Client: The target is the RNA polymerase sigma-70 region 4 domain-containing protein from Clostridium beijerinckii.

Target sequence: MDYKDIFEQTKKDLKEFKTIIARLKTSKLTLEKDIFLSDEERNLLERKIKSDEIKLEKIKAALEFLDDTNLKIITSIFFERVTNKDMAAQLNVSKEFINRHKRESTERIADIMYGHLVGSNLNSSYLQD

Starting nanobody: QVQLQESGGGLVQPGGSLRLSCAASGFTFSWFPMSWVRQAPGEGREWVSYISSDGTTTYYARSVKGRFTIARDNVKNTLYLLMDSLKSDDTAVYYCARALFSGPNPDFLYHWGQGTQVTVSS

The predicted pose of the binder on its target:
Amino acid sequence: MDYKDIFEQTKKDLKEFKTIIARLKTSKLTLEKDIFLSDEERNLLERKIKSDEIKLEKIKAALEFLDDTNLKIITSIFFERVTNKDMAAQLNVSKEFINRHKRESTERIADIMYGHLVGSNLNSSYLQD
Amino acid sequence: QVQLQESGGGLVQPGGSLRLSCAASGFTFSWFPMSWVRQAPGEGREWVSYISSDGTTTYYARSVKGRFTIARDNVKNTLYLLMDSLKSDDTAVYYCARALFSGPNPDFLYHWGQGTQVTVSS
Repeated sequence: MDYKDIFEQTKKDLKEFKTIIARLKTSKLTLEKDIFLSDEERNLLERKIKSDEIKLEKIKAALEFLDDTNLKIITSIFFERVTNKDMAAQLNVSKEFINRHKRESTERIADIMYGHLVGSNLNSSYLQD
Repeated sequence: QVQLQESGGGLVQPGGSLRLSCAASGFTFSWFPMSWVRQAPGEGREWVSYISSDGTTTYYARSVKGRFTIARDNVKNTLYLLMDSLKSDDTAVYYCARALFSGPNPDFLYHWGQGTQVTVSS
């Protein structure tokens, strides 16, 4: 597994952040309300819930290391789907500034979340848990 | 460093009103949406209200809609919560927080104040 793999996985995680939150809520509702779940279905759902919770907590922890500018750029682009052009206009900076800060912040988040996996024999499918 | 300081809590009778304030420093306040959350003793955090960075979009939890008003002053770097028609269920420590995005999820707020106690009892 190399740095390119963890960078691409980090972009995916950030893009999916709000979807993971929504899935977590629906999964917990199913666990609470669906009286017809088998033990096997319940155990699988509990593992998925735990996996989603862990991913969200890792993202939150990594975001704490960003300064205001980088936090604004990351959350606006990935969570609120603001374009690079619109973000540049909002902060009164160039698109190149936005692209550089987005890349560098994503690299930092990737290193915090997955840097321990660089050089391992694990393939990228391990990250898709 | 980010600092958020809540004030304006206190003891109030049911039906009463309070105005909470949150003084913000150490970050560009006008760039970030803000939220109020509350926590009753022995309970999880409950999201109360959200306001966008420019103040034009607000959301409220169903339990407070129509009774509470969120506002911000981007010149004074201050967030407000006007609470009317208070009920015993509103008893909690109230926190202001930076929001990561719009929505009713207190677990995804970033940086919190120390809180201010609101107690509603007869």

Consultant: The structures and binding effects are predictions, not measurements, and may be mistaken.

Client: Numbering sequentially along each chain, say whether the binder mutation T56S raises binding.

Consultant: It doesn't; predicted binding is flat. Neither threonine nor serine at this CDR2 position keeps contact with the target, so the lost methyl group probably matters little. The starting design remains our reference.

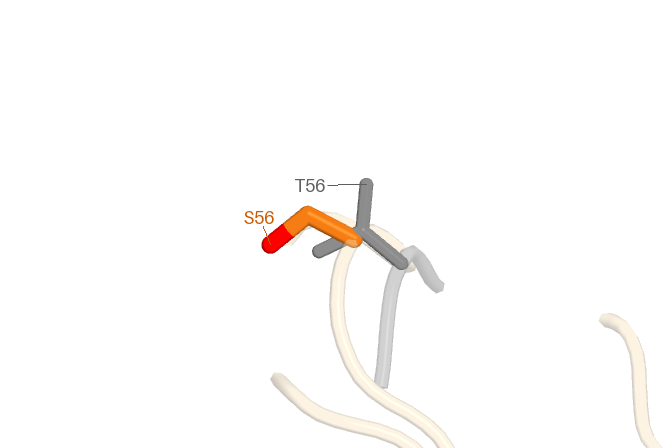
T56S is shown with the old side chain gray and the new one orange; target residues, otherwise blue, are too distant to appear. In every panel, a dashed line is a polar contact in that particular model; the text follows the consensus of the predictions, so the two can differ.

Client: Is F108W deleterious to binding of the target?

Consultant: No, it is predicted to be neutral. In CDR3, F108 lies against target F17, I21, L56 and K60. The larger tryptophan keeps only I21 and K60, apparently at little cost. The reference stays.

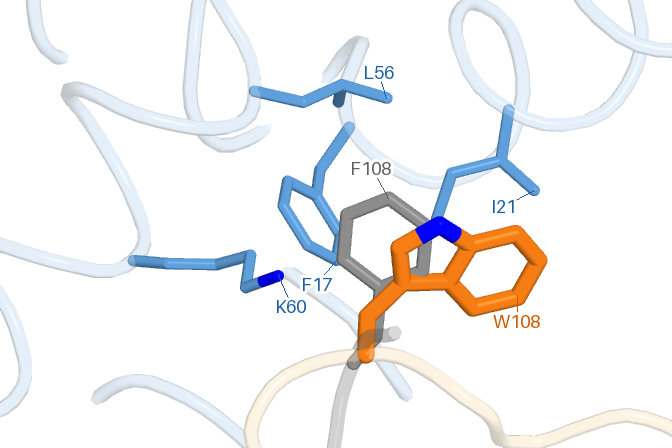
F108W is shown with target F17, I21, L56 and K60.

Client: So if I introduce G26Y, does binding go down?

Consultant: No, it holds steady in the prediction. Neither glycine nor tyrosine engages the target from this CDR1 position, and the mutation is not kept.

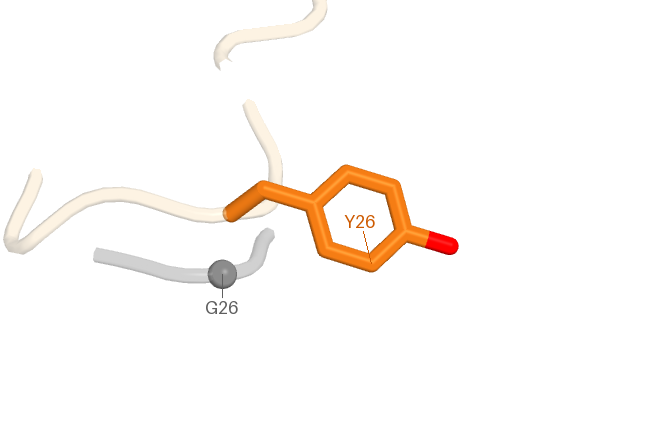
G26Y is shown with no target residue in range.

Client: Hypothetically, would W31P make this binder worse or better?

Consultant: Far worse, by prediction. W31 in CDR1 rests against target D68, T69, K72 and L91, with a backbone hydrogen bond to K72. The variant cannot be placed reliably on the target. Proline removes a broad aromatic surface and restricts the backbone, and either could be responsible.

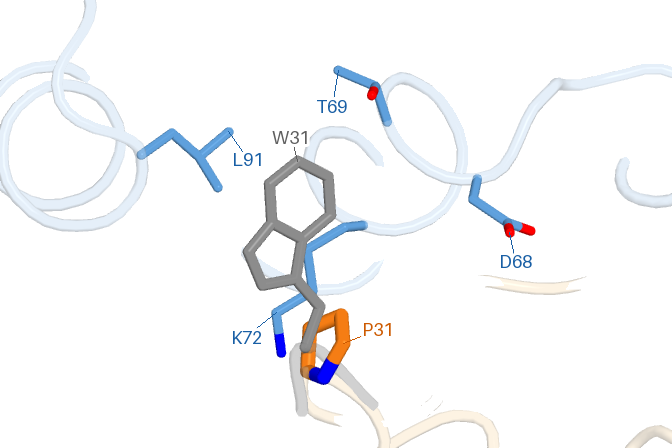
W31P is shown with target D68, T69, K72 and L91.

Client: Does F27H with F101Q weaken binding?

Consultant: No, predicted binding looks unaffected. In CDR1, histidine loses F27's faint contact with target D68, and binder T28 loses its backbone hydrogen bond to that residue. In CDR3, glutamine keeps F101's contacts with target K18, F79 and E80 but gives up F17 and I21. Neither phenylalanine seems essential here, though the reference is unchanged.

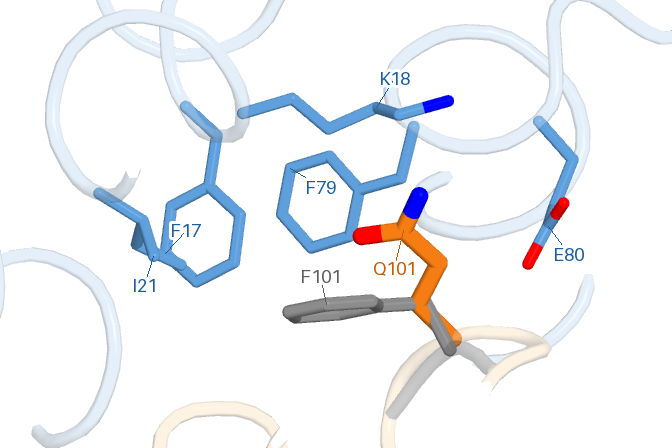
F101Q is shown with target F17, K18, I21, F79 and E80.

Client: What is the expected binding outcome of F32D?

Consultant: Probably diminished binding. F32 in CDR1 sits against target D68, L71 and K72, while aspartate holds no lasting contact. A short, negative side chain likely suits neither the hydrophobic L71 nor the acidic D68.

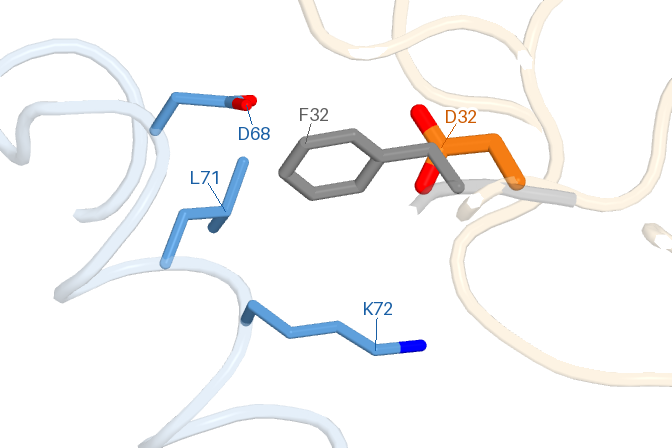
F32D is shown with target D68, L71 and K72.

Client: Say whether F32K with L100Q raises binding.

Consultant: It doesn't; it lowers predicted binding sharply, leaving no dependable complex. The pair removes the F32 ring and makes CDR3's L100 polar where it grazes target L63, T75, F79 and E80. Lost hydrophobic surface is a plausible cause, but the two effects can't be separated.

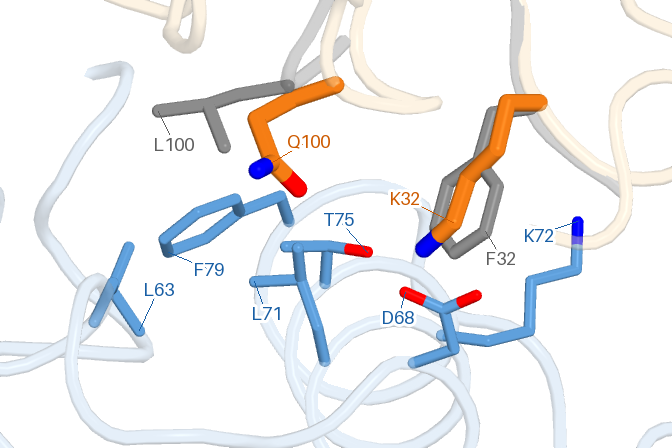
L100Q and F32K are laid onto the earlier design's pose, with target L63, D68, L71, K72, T75 and F79.

Client: Is F27Y with R98F deleterious to binding?

Consultant: No, the computed effect is neutral. Binder position 27 skims target D68 with either ring. In CDR3, R98F trades a salt bridge to D68 for a light touch on target L71, suggesting that the bridge is dispensable here. Neither mutation is kept.

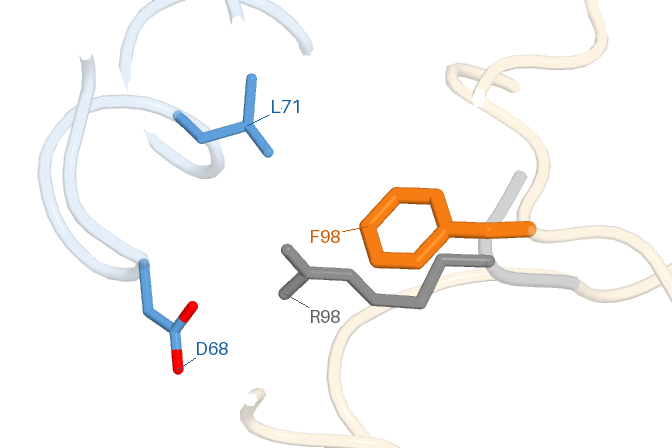
R98F is shown with target D68 and L71.

Client: So if I introduce F108L, does binding go down?

Consultant: No, it is predicted to go up. Leucine gives up the ring's packing on target F17, I21 and L56 and only brushes K60. However, binder L100 and D107 now settle against K60, and D107 forms a salt bridge with it. That rearrangement may outweigh the losses, which include binder Y110's packing on target L63 and its hydrogen bond to the E64 backbone. This variant becomes the reference.

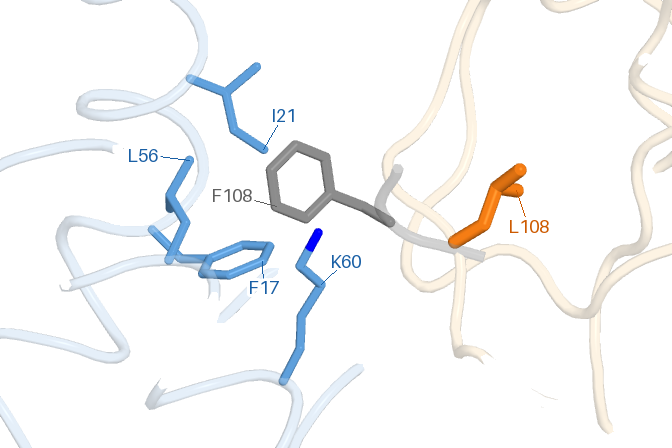
F108L is shown with target F17, I21, L56 and K60.

Client: Hypothetically, would W31Y with Y110K make binding worse or better?

Consultant: Better, as modelled. Binder Y31 keeps the packing on target D68, K72 and L91 and the backbone hydrogen bond, losing only T69. In CDR3, Y110 hydrogen-bonds to target E57 and leans on K60 in the reference, whereas lysine just grazes the acidic E64. Binder T28 gains packing on target D68, while R98 loses its salt bridge. These contacts don't readily explain the gain, and neither mutation can take sole credit. Both join the reference.

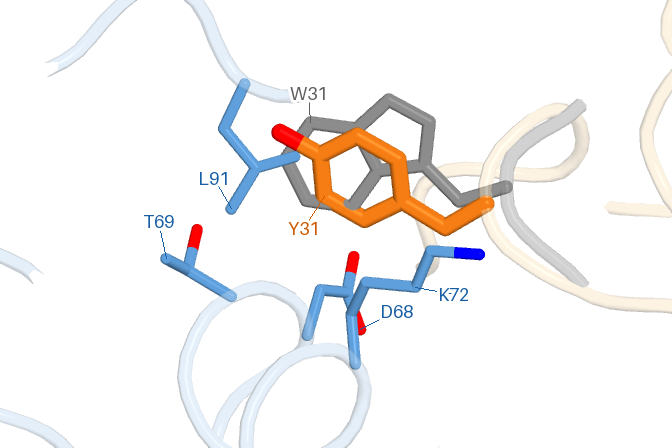
W31Y is shown with target D68, T69, K72 and L91.

Client: Does F32M with R98W weaken binding?

Consultant: Yes, predicted binding falls steeply. In the reference, binder F32 presses on target D68 and L71, and R98 just reaches L71. The variant has no convincing bound arrangement. Removing one ring and adding a bulkier one nearby may spoil the fit around L71.

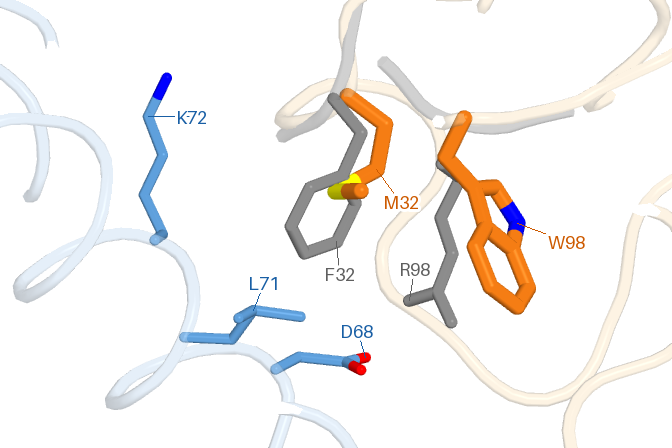
F32M and R98W are laid onto the earlier design's pose, with target D68, L71 and K72.

Client: What is the expected binding outcome of L108F?

Consultant: Probably improved binding. Leucine's glancing contact with target K60 gives way to a backbone hydrogen bond, so the ring may help by positioning the loop. This reverses F108L, but with binder Y31 and K110 now present, which suggests that the preference depends on the surrounding sequence. This variant is the new reference.

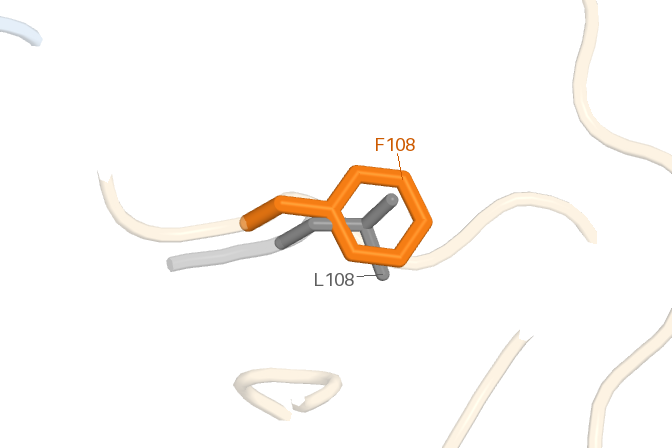
L108F is shown with no target residue near enough to draw.

Client: Say whether Y31R with L109A raises binding.

Consultant: It doesn't; computed binding is much lower, and no reliable complex emerges. Arginine replaces the ring lying on target D68, K72 and L91, while alanine trims the CDR3 leucine lying on target K60 and E64. Either loss could be to blame.

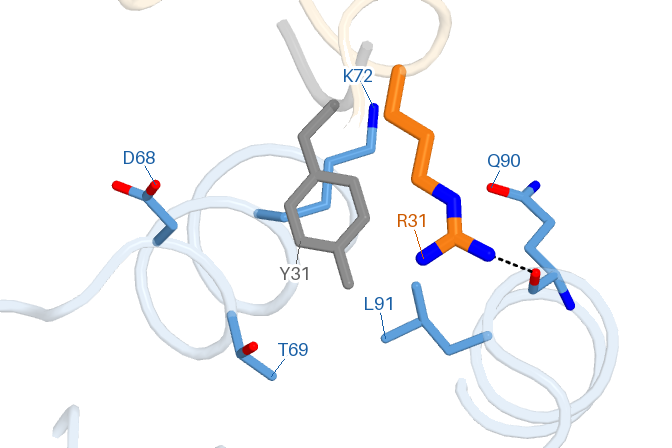
Y31R is shown with target D68, T69, K72, Q90 and L91.

Client: Is K110W deleterious to binding?

Consultant: Yes, it is predicted to be deleterious. Binder K110 makes a backbone hydrogen bond to target E64. Tryptophan also bonds to E64 and packs against target L63, E64 and L71. Binder F101 gains contact with target F79 and E80, and binder F108 with I21. Yet binder D107 loses its packing on target I21 and K60 and its salt bridge, which may cost more than the new contacts repay.

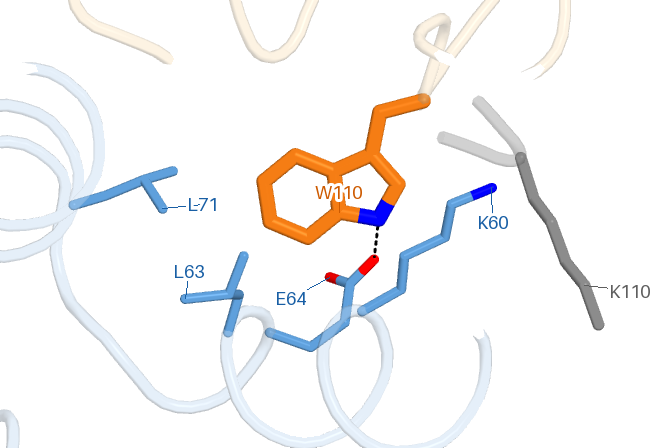
K110W is shown with the old binder laid onto the new pose, beside target K60, L63, E64 and L71.

Client: So if I introduce N105D, does binding go down?

Consultant: Yes, it drops in the prediction. This CDR3 residue shifts from brushing target K25 to brushing I21, and binder D107 again loses I21 and K60, salt bridge included. A second negative charge so near D107 may unsettle the loop.

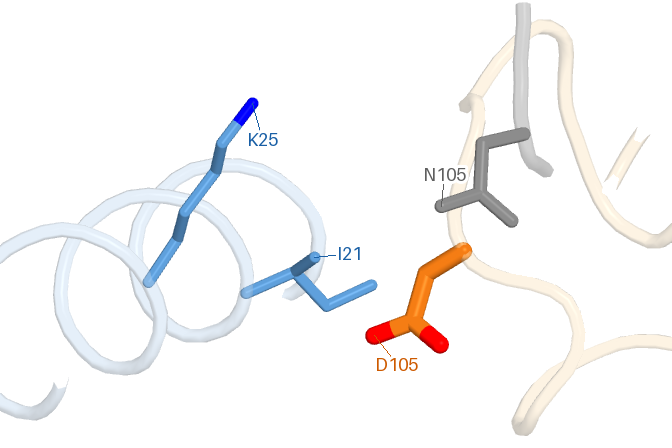
N105D is shown with target I21 and K25.

Client: Hypothetically, would Y31D with F108Q make binding worse or better?

Consultant: Far worse is the expectation, with no trustworthy placement on the target. Aspartate removes the CDR1 ring and brings negative charge near target D68. Glutamine might also disturb binder F108's backbone bond to target K60, but their separate effects are unknown.

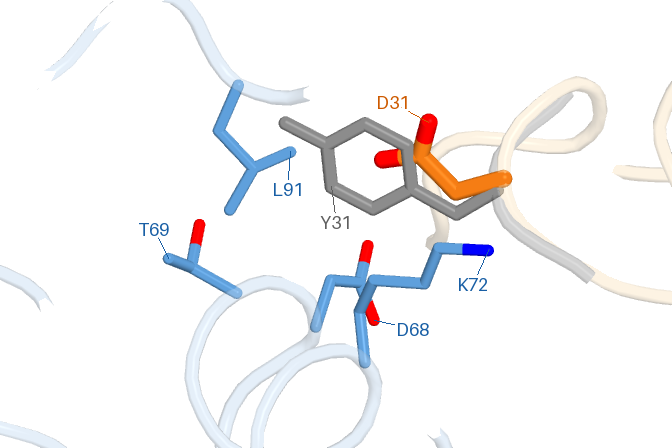
Y31D is laid onto the earlier design's pose, with target D68, T69, K72 and L91.

Client: Does L109W weaken binding?

Consultant: Yes, it is predicted to. Binder L109 fits against target K60 and E64, whereas tryptophan finds no stable contact. Binder F108 gains target I21, but L100 loses its packing on K60, and D107 its packing on I21 and K60. The larger side chain probably displaces the loop.

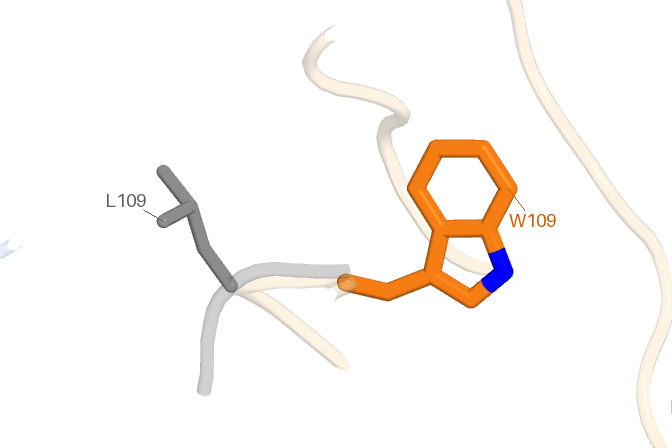
L109W is shown with the old binder laid onto the new pose and no target residue in range.

Client: Which design comes out best overall?

Consultant: The reference established by L108F, which is predicted to bind far better than the start and has a confidently modelled interface. Since position 108 returns to phenylalanine, it differs only by W31Y and Y110K.

Final sequence: QVQLQESGGGLVQPGGSLRLSCAASGFTFSYFPMSWVRQAPGEGREWVSYISSDGTTTYYARSVKGRFTIARDNVKNTLYLLMDSLKSDDTAVYYCARALFSGPNPDFLKHWGQGTQVTVSS

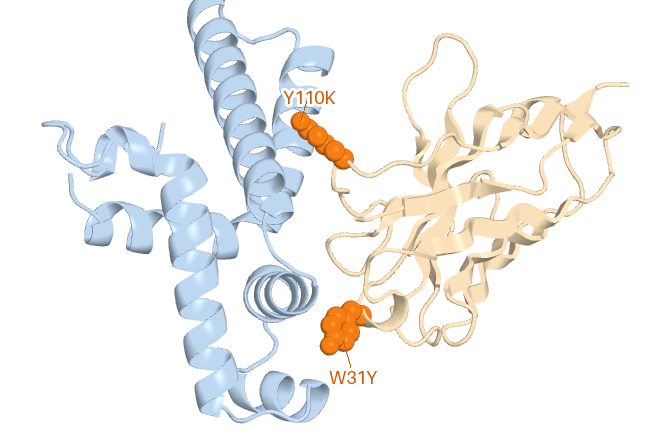
The whole final complex shows the target in pale blue, the binder in pale orange and the side chains that differ from the start as orange spheres.

Client: What does this target want from a binder?

Consultant: The predictions favor two holds on its helices. In CDR1, they favor aromatic side chains, with Y31 against target D68, K72 and L91, and F32 against D68, L71 and K72. Binder T28 and R98 add polar contacts to D68 that appear less essential.

In CDR3, they favor a loop gathered around target K60, with leucines at 100 and 109, an acidic D107 for the salt bridge, and a backbone hydrogen bond from F108. With Y31 and K110 present, phenylalanine is preferred to leucine at 108. Lysine is preferred to tryptophan at 110, beside target E64. Binder F101 covers target F17, K18 and I21, although glutamine is tolerated there in an earlier variant.

The predictions disfavor proline at binder position 31, aspartate at 32 or 105, and tryptophan at 109 or 110. Every variant lacking an aromatic ring at 31 or 32 fares worse, though most carry a second mutation. Extra packing elsewhere is not expected to pay if it pulls binder D107 away from target K60.